A phenylalanine sits in the middle of this binding site, sharing a helix with a methionine and a glycine and surrounded by a scatter of charged side chains. It belongs to an archaeal cobalamin adenosyltransferase-like domain-containing protein, the target of a 67-residue minibinder with two helices and a short tail. All structures and effects on binding described here were computed by a predictive model rather than measured.

Target: MWQYIVLIKPCLLLFTCPGDSGDTVVYWKGSARPVRKDDPVVKLYGALDTAIAYSHKAANLIPRPQARIMRLVAFSLMELGFYLATGRAEYLDTATALYRRALKLAYAAAPEGRLGSWLACASPECSAVDEARVWIRWAERRLVSLGEAPAAKLLNQLSNLAFEVMRTLPHIEYRHRNID

Starting binder: NSELDELVPYLRELNFKYIRAFLDDDDDDDDDDDDDDDDDDDDEELDQLYYILRRAFLYLMGLDFFN

In the starting model, the binder's second helix laid Y50, L53, F57 and L60 along a hydrophobic strip that included target F75, M78 and F82. Its first helix ran past target Y91 and L98, while an aspartate-rich stretch faced target R64, R68 and R71. This design served as the current lead at the outset, and each variant was built from the current lead and compared with it.

The first variant, E3K with L11F and Y50I, ranked far worse. Binder E3 had hydrogen-bonded to target Y27, L11 had rested on target F82 and Y91, and Y50 had covered target I52, H56, F75 and M78. Isoleucine may be too short to span that last patch, but the variant could not be placed reliably, and any of the mutations could have been responsible.

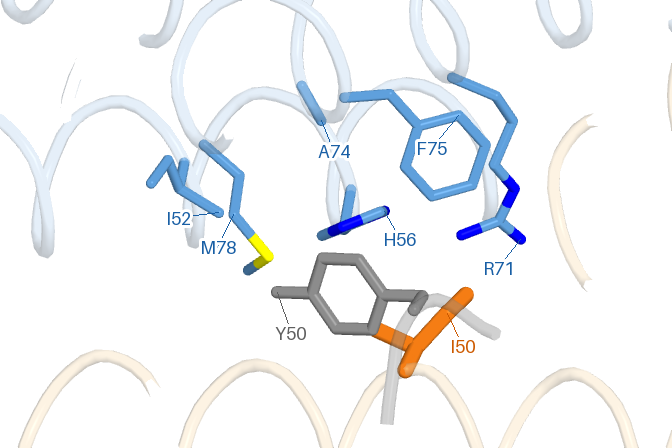
Y50I beside target I52, H56, F75 and M78, with the old side chain in gray, the new one in orange and target residues in blue. Dashes in these pictures mark polar contacts in a single prediction; the text goes by what most predictions agree on, which may be fewer bonds.

D43E with F57K was predicted to weaken binding. Binder D43 had paired with the target's arginine cluster, and F57 had sat among target L48, D49, I52, M78, G81 and F82. No dependable structure emerged, although burying a charged lysine in this mostly nonpolar pocket is a plausible cost.

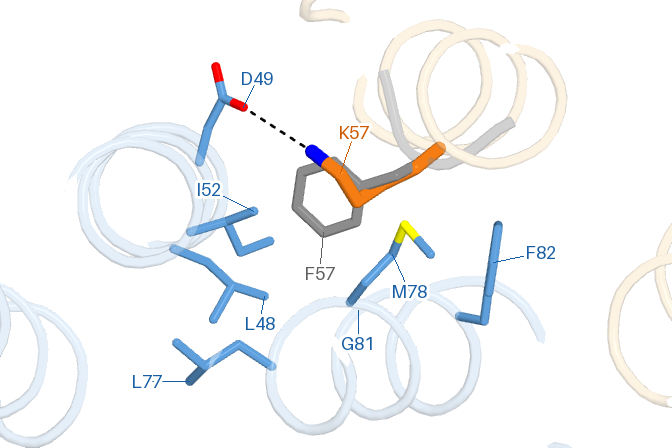
F57K among target L48, D49, I52, M78, G81 and F82.

Changing the tail with F65Q and F66Q left the ranking about the same. Both phenylalanines had leaned on target K9, and the glutamines kept little of that contact. The rings apparently contributed little.

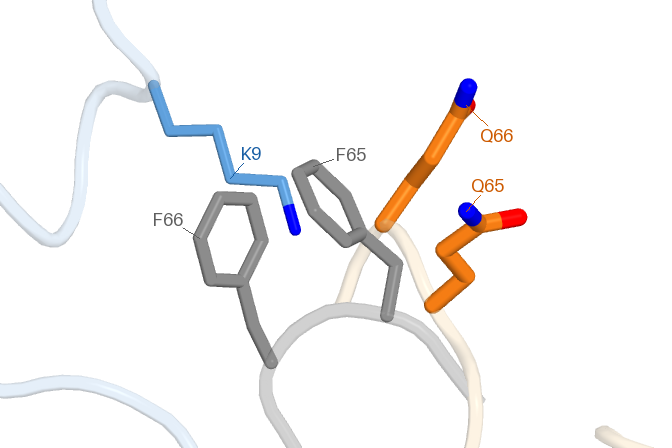
F65Q and F66Q near target K9, with the old binder overlaid on the new pose.

L23V with F57Y was computed to be unfavorable. Binder L23 had touched target A97, L98 and R101, which a shorter valine might struggle to reach, while tyrosine would bring a hydroxyl into the pocket around target M78. Both explanations are tentative because the modelled complex was uncertain.

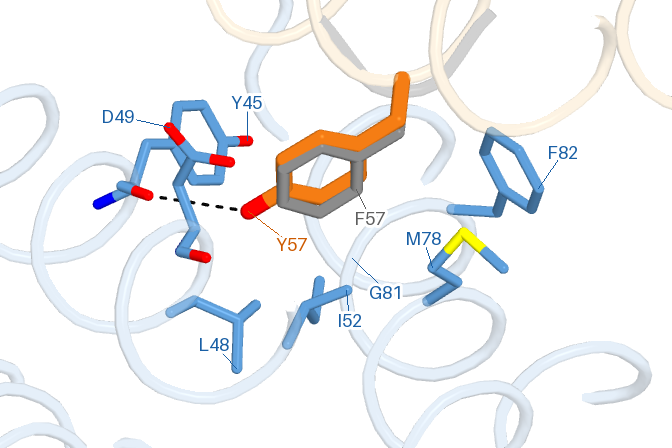
F57Y with target Y45, L48, D49, I52, M78 and F82.

The combination of R20F and G62W ranked worse. Binder R20 had hydrogen-bonded to target T94, and the backbone of G62 to target T24. A bulky tryptophan may not fit where glycine led out of the second helix, though there was no trustworthy pose to confirm it.

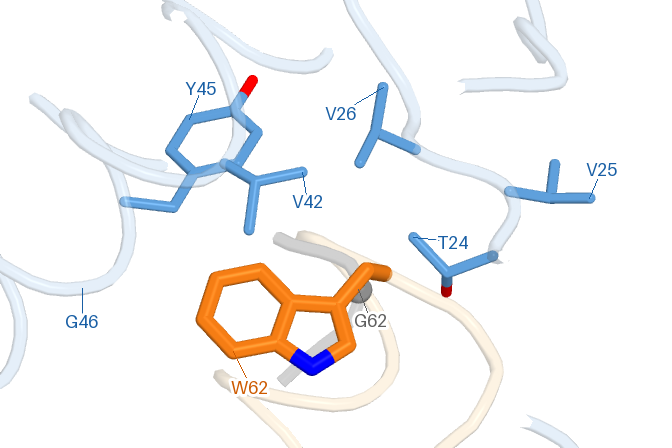
G62W near target T24, V25, V26, V42 and Y45.

V8Q with Y50F made little difference to predicted binding. Binder position 8 only grazed the target either way, and F50 kept the tyrosine's contacts with target I52, H56, F75 and M78. This suggests that the hydroxyl was dispensable there.

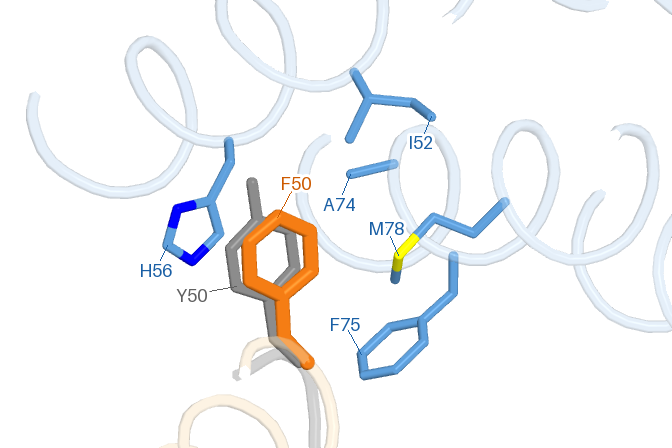
Y50F against target I52, H56, A74, F75 and M78.

R20P, D43E and F66Q together also ranked about level with the current lead. The binder gave up its hydrogen bond from position 20 to target T94 and its salt bridges from position 43, while its F22 gained contact with target F75. Exposed polar contacts compete with water, which may explain why losing these cost so little.

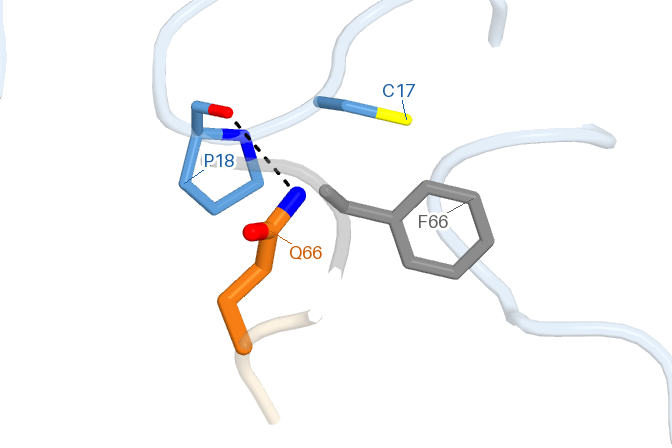
F66Q near target C17 and P18, with the old binder superimposed on the new pose.

With D39A and L63M, expected affinity was essentially unchanged. Alanine dropped the salt bridges to target R64 and R68, perhaps cushioned by the binder's neighboring aspartates. Methionine preserved leucine's contacts with target Y45 and D49 and also reached G46.

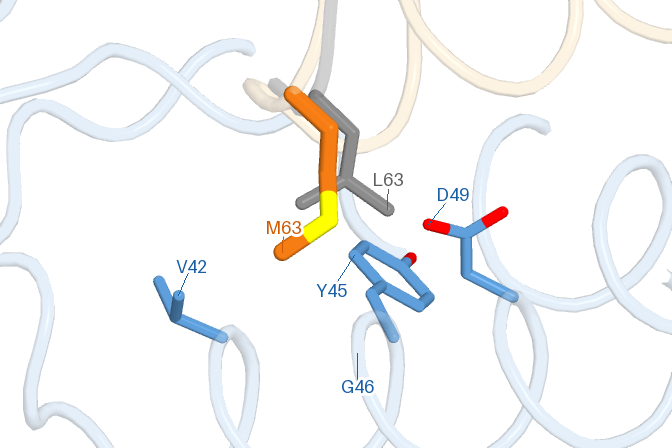
L63M beside target V42, Y45, G46 and D49.

L11I with R12D ranked far better and became the current lead. Binder I11 touched target F82 and Y91 just as leucine had. Binder R12 had paired with target E90 but sat close to the positive R88; aspartate reversed that arrangement, bridging to R88 while lying near the negative E90, and added a hydrogen bond to target Y91. Elsewhere, binder F22 reached target L72, and binder Y51 met target H56. The charge reversal is an appealing explanation, but neither mutation was tested alone.

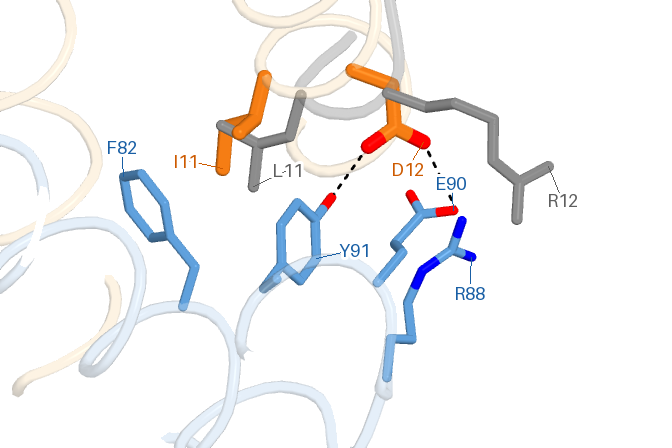
L11I and R12D with target F82, R88, E90 and Y91.

Adding N15D, L46A and F57R was predicted to weaken binding greatly. Binder N15 had hydrogen-bonded to target E79, which an aspartate would probably repel. Alanine shortened a side chain that had touched target F75, and arginine put a charge at the pocket-facing position 57. The variant's placement was too uncertain to separate these possibilities.

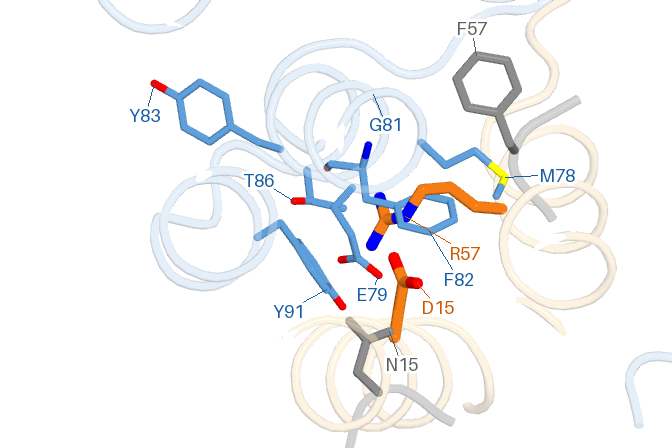
F57R and N15D near target M78, E79, F82 and Y91, with the variant laid onto the earlier design's pose.

N15R, D36E and F57L were together expected to enhance affinity, and all were carried into the current lead. Binder R15 formed a salt bridge with target E79, lay against Y91 and hydrogen-bonded to T94, a good use of arginine's length and charge. Binder L57 kept target M78, G81 and F82 but no longer reached L48, D49 or I52, and binder E36 made no lasting contact. The contacts point toward the arginine, although leucine may also have let the helix settle differently.

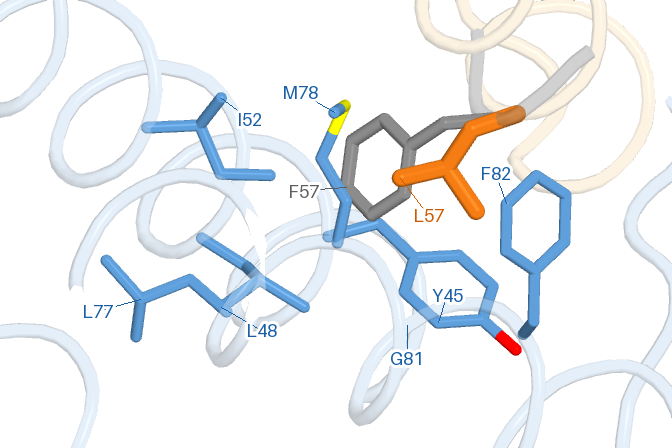
F57L amid target L48, I52, M78, G81 and F82.

Y18D with the reversion L57F was computed to be strongly unfavorable. Binder Y18 had rested on target F75 and hydrogen-bonded to E79, whereas aspartate held on to neither. Since phenylalanine recovered its old pocket contacts, the likelier cause was trading the ring at 18 for an acid near target E79, though the reversion may have contributed.

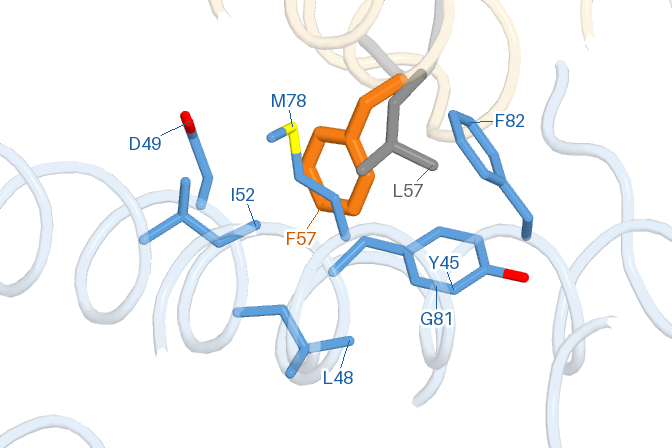
L57F surrounded by target L48, D49, I52, M78, G81 and F82.

The aromatic swaps F22W and Y59F were predicted to be roughly neutral. Binder W22 still covered target R71, L72, F75 and L98, while binder position 59 shifted from target W2 to Y27. Both places seemed able to accept a different ring.

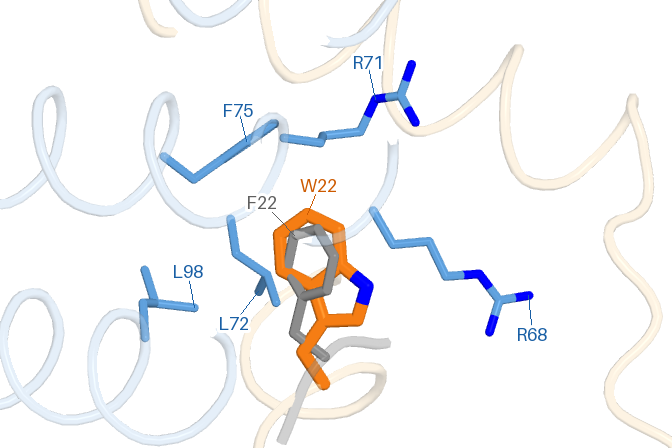
F22W next to target R68, R71, L72, F75 and L98.

A variant carrying L7P, I11P and Y18F ranked far worse. Binder position 11 lost target F82, position 18 lost target F75 and E79, and several contacts near the binder's N-terminus disappeared. Proline interrupts helical hydrogen bonding, so a distorted first helix is a reasonable inference, and the result says little about the missing hydroxyl at 18.

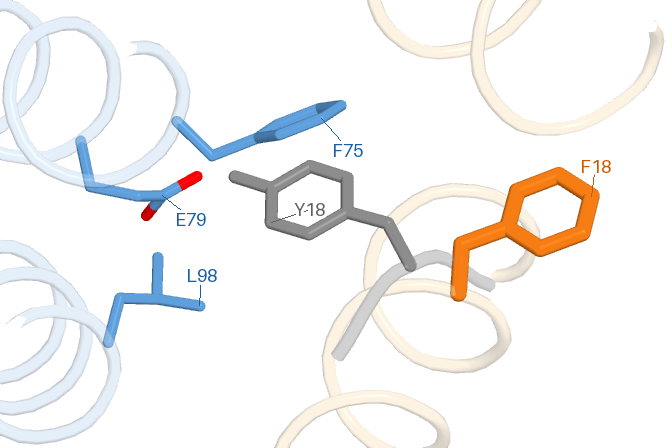
Y18F with target F75, E79 and L98.

L4M with Y59F scarcely moved the ranking. Binder M4 retained target Y27 and G30 and added T86, and F59 again turned to target Y27. Binder D5 lost its salt bridge to target R88, so small gains and losses may have cancelled.

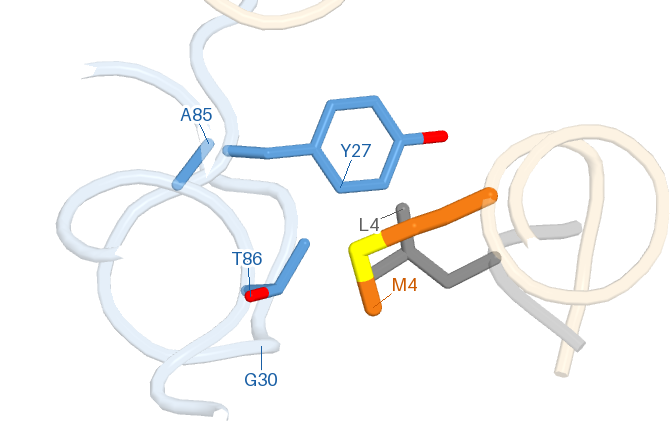
L4M near target Y27, G30, A85 and T86.

No clear change in affinity was expected from V8I, L23E and Y50F. Binder I8 stayed against target R88, E23 exchanged nonpolar contacts for a salt bridge to target R101, and F50 occupied much the same patch as before. Binder Y18 lost its hydrogen bond to target E79, hinting that this bond was not essential.

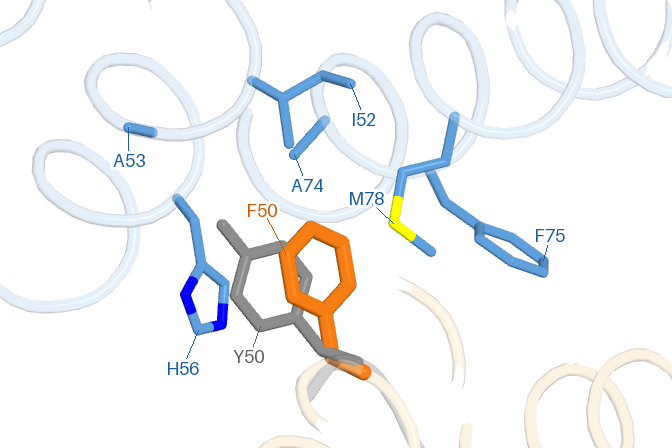
Y50F alongside target I52, H56, A74, F75 and M78.

D39E, L57V and L63A were expected to reduce affinity. Binder V57 touched the same residues as leucine, but E39 lost the salt bridge to target R64, and A63 let go of target Y45 and D49. The backbone bond from binder G62 to target T24 also vanished. Because D39A and L63M had been tolerated earlier, the small side chain at 63 is a likely suspect, although valine's weaker preference for helices could matter too.

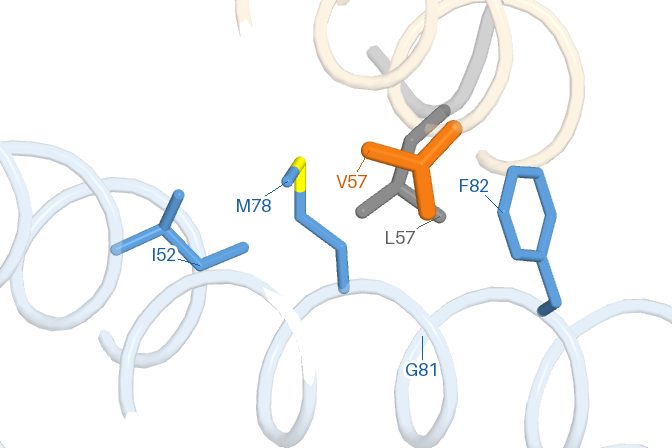
L57V facing target I52, M78, G81 and F82.

I19K with N67G ranked about the same as the current lead. Binder K19 stayed on target T94 and added a salt bridge to E90, while position 67 only brushed the target before and after. The new charge pair brought no evident benefit, and the contacts do not show why.

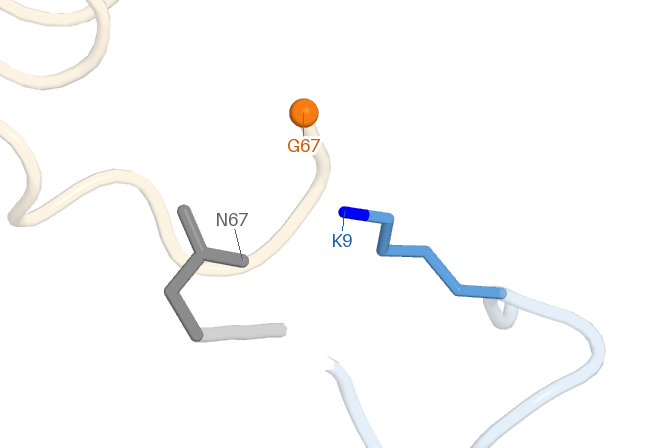
N67G near target K9, with the old binder overlaid on the new pose.

The best design overall carried L11I, R12D, N15R, D36E and F57L. It ranked far better than the starting binder, and its interface was predicted with confidence.

Final binder: NSELDELVPYIDELRFKYIRAFLDDDDDDDDDDDDEDDDDDDDEELDQLYYILRRALLYLMGLDFFN

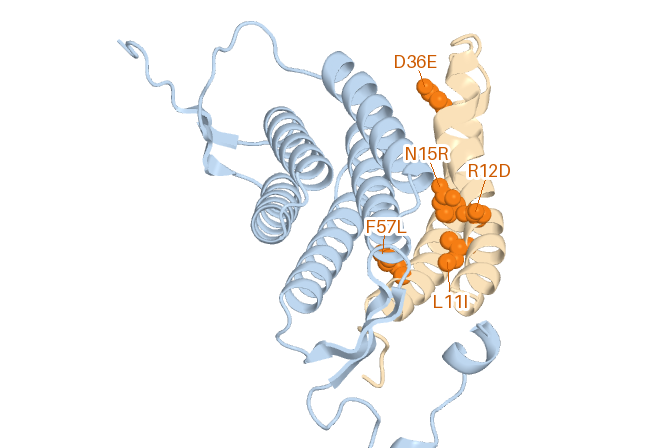
The final complex, with the target in pale blue, the binder in pale orange and side chains that differ from the start as orange spheres.

Against this target, the predictions favor a binder that covers the strip around target F75, M78 and F82 with nonpolar side chains. On the binder, that means tyrosine or phenylalanine at 50, leucine at 57 alongside the unvaried L53 and L60, and aromatic rings at 18 and 22. Leucine or methionine at 63 extends the coverage to target Y45. Along the first helix, the favored combination is isoleucine at 11, aspartate at 12 by target Y91 and arginine at 15 opposite target E79, although these arrived in groups and their individual shares are unknown.

The predictions argue against a charge or hydroxyl at binder position 57, acids at 15 or 18, prolines at 7 and 11, bulk at 62 and shortened side chains at 50 or 63, each seen only in combination with other mutations. They leave the most freedom at the tip of the tail and in individual salt bridges around the rim.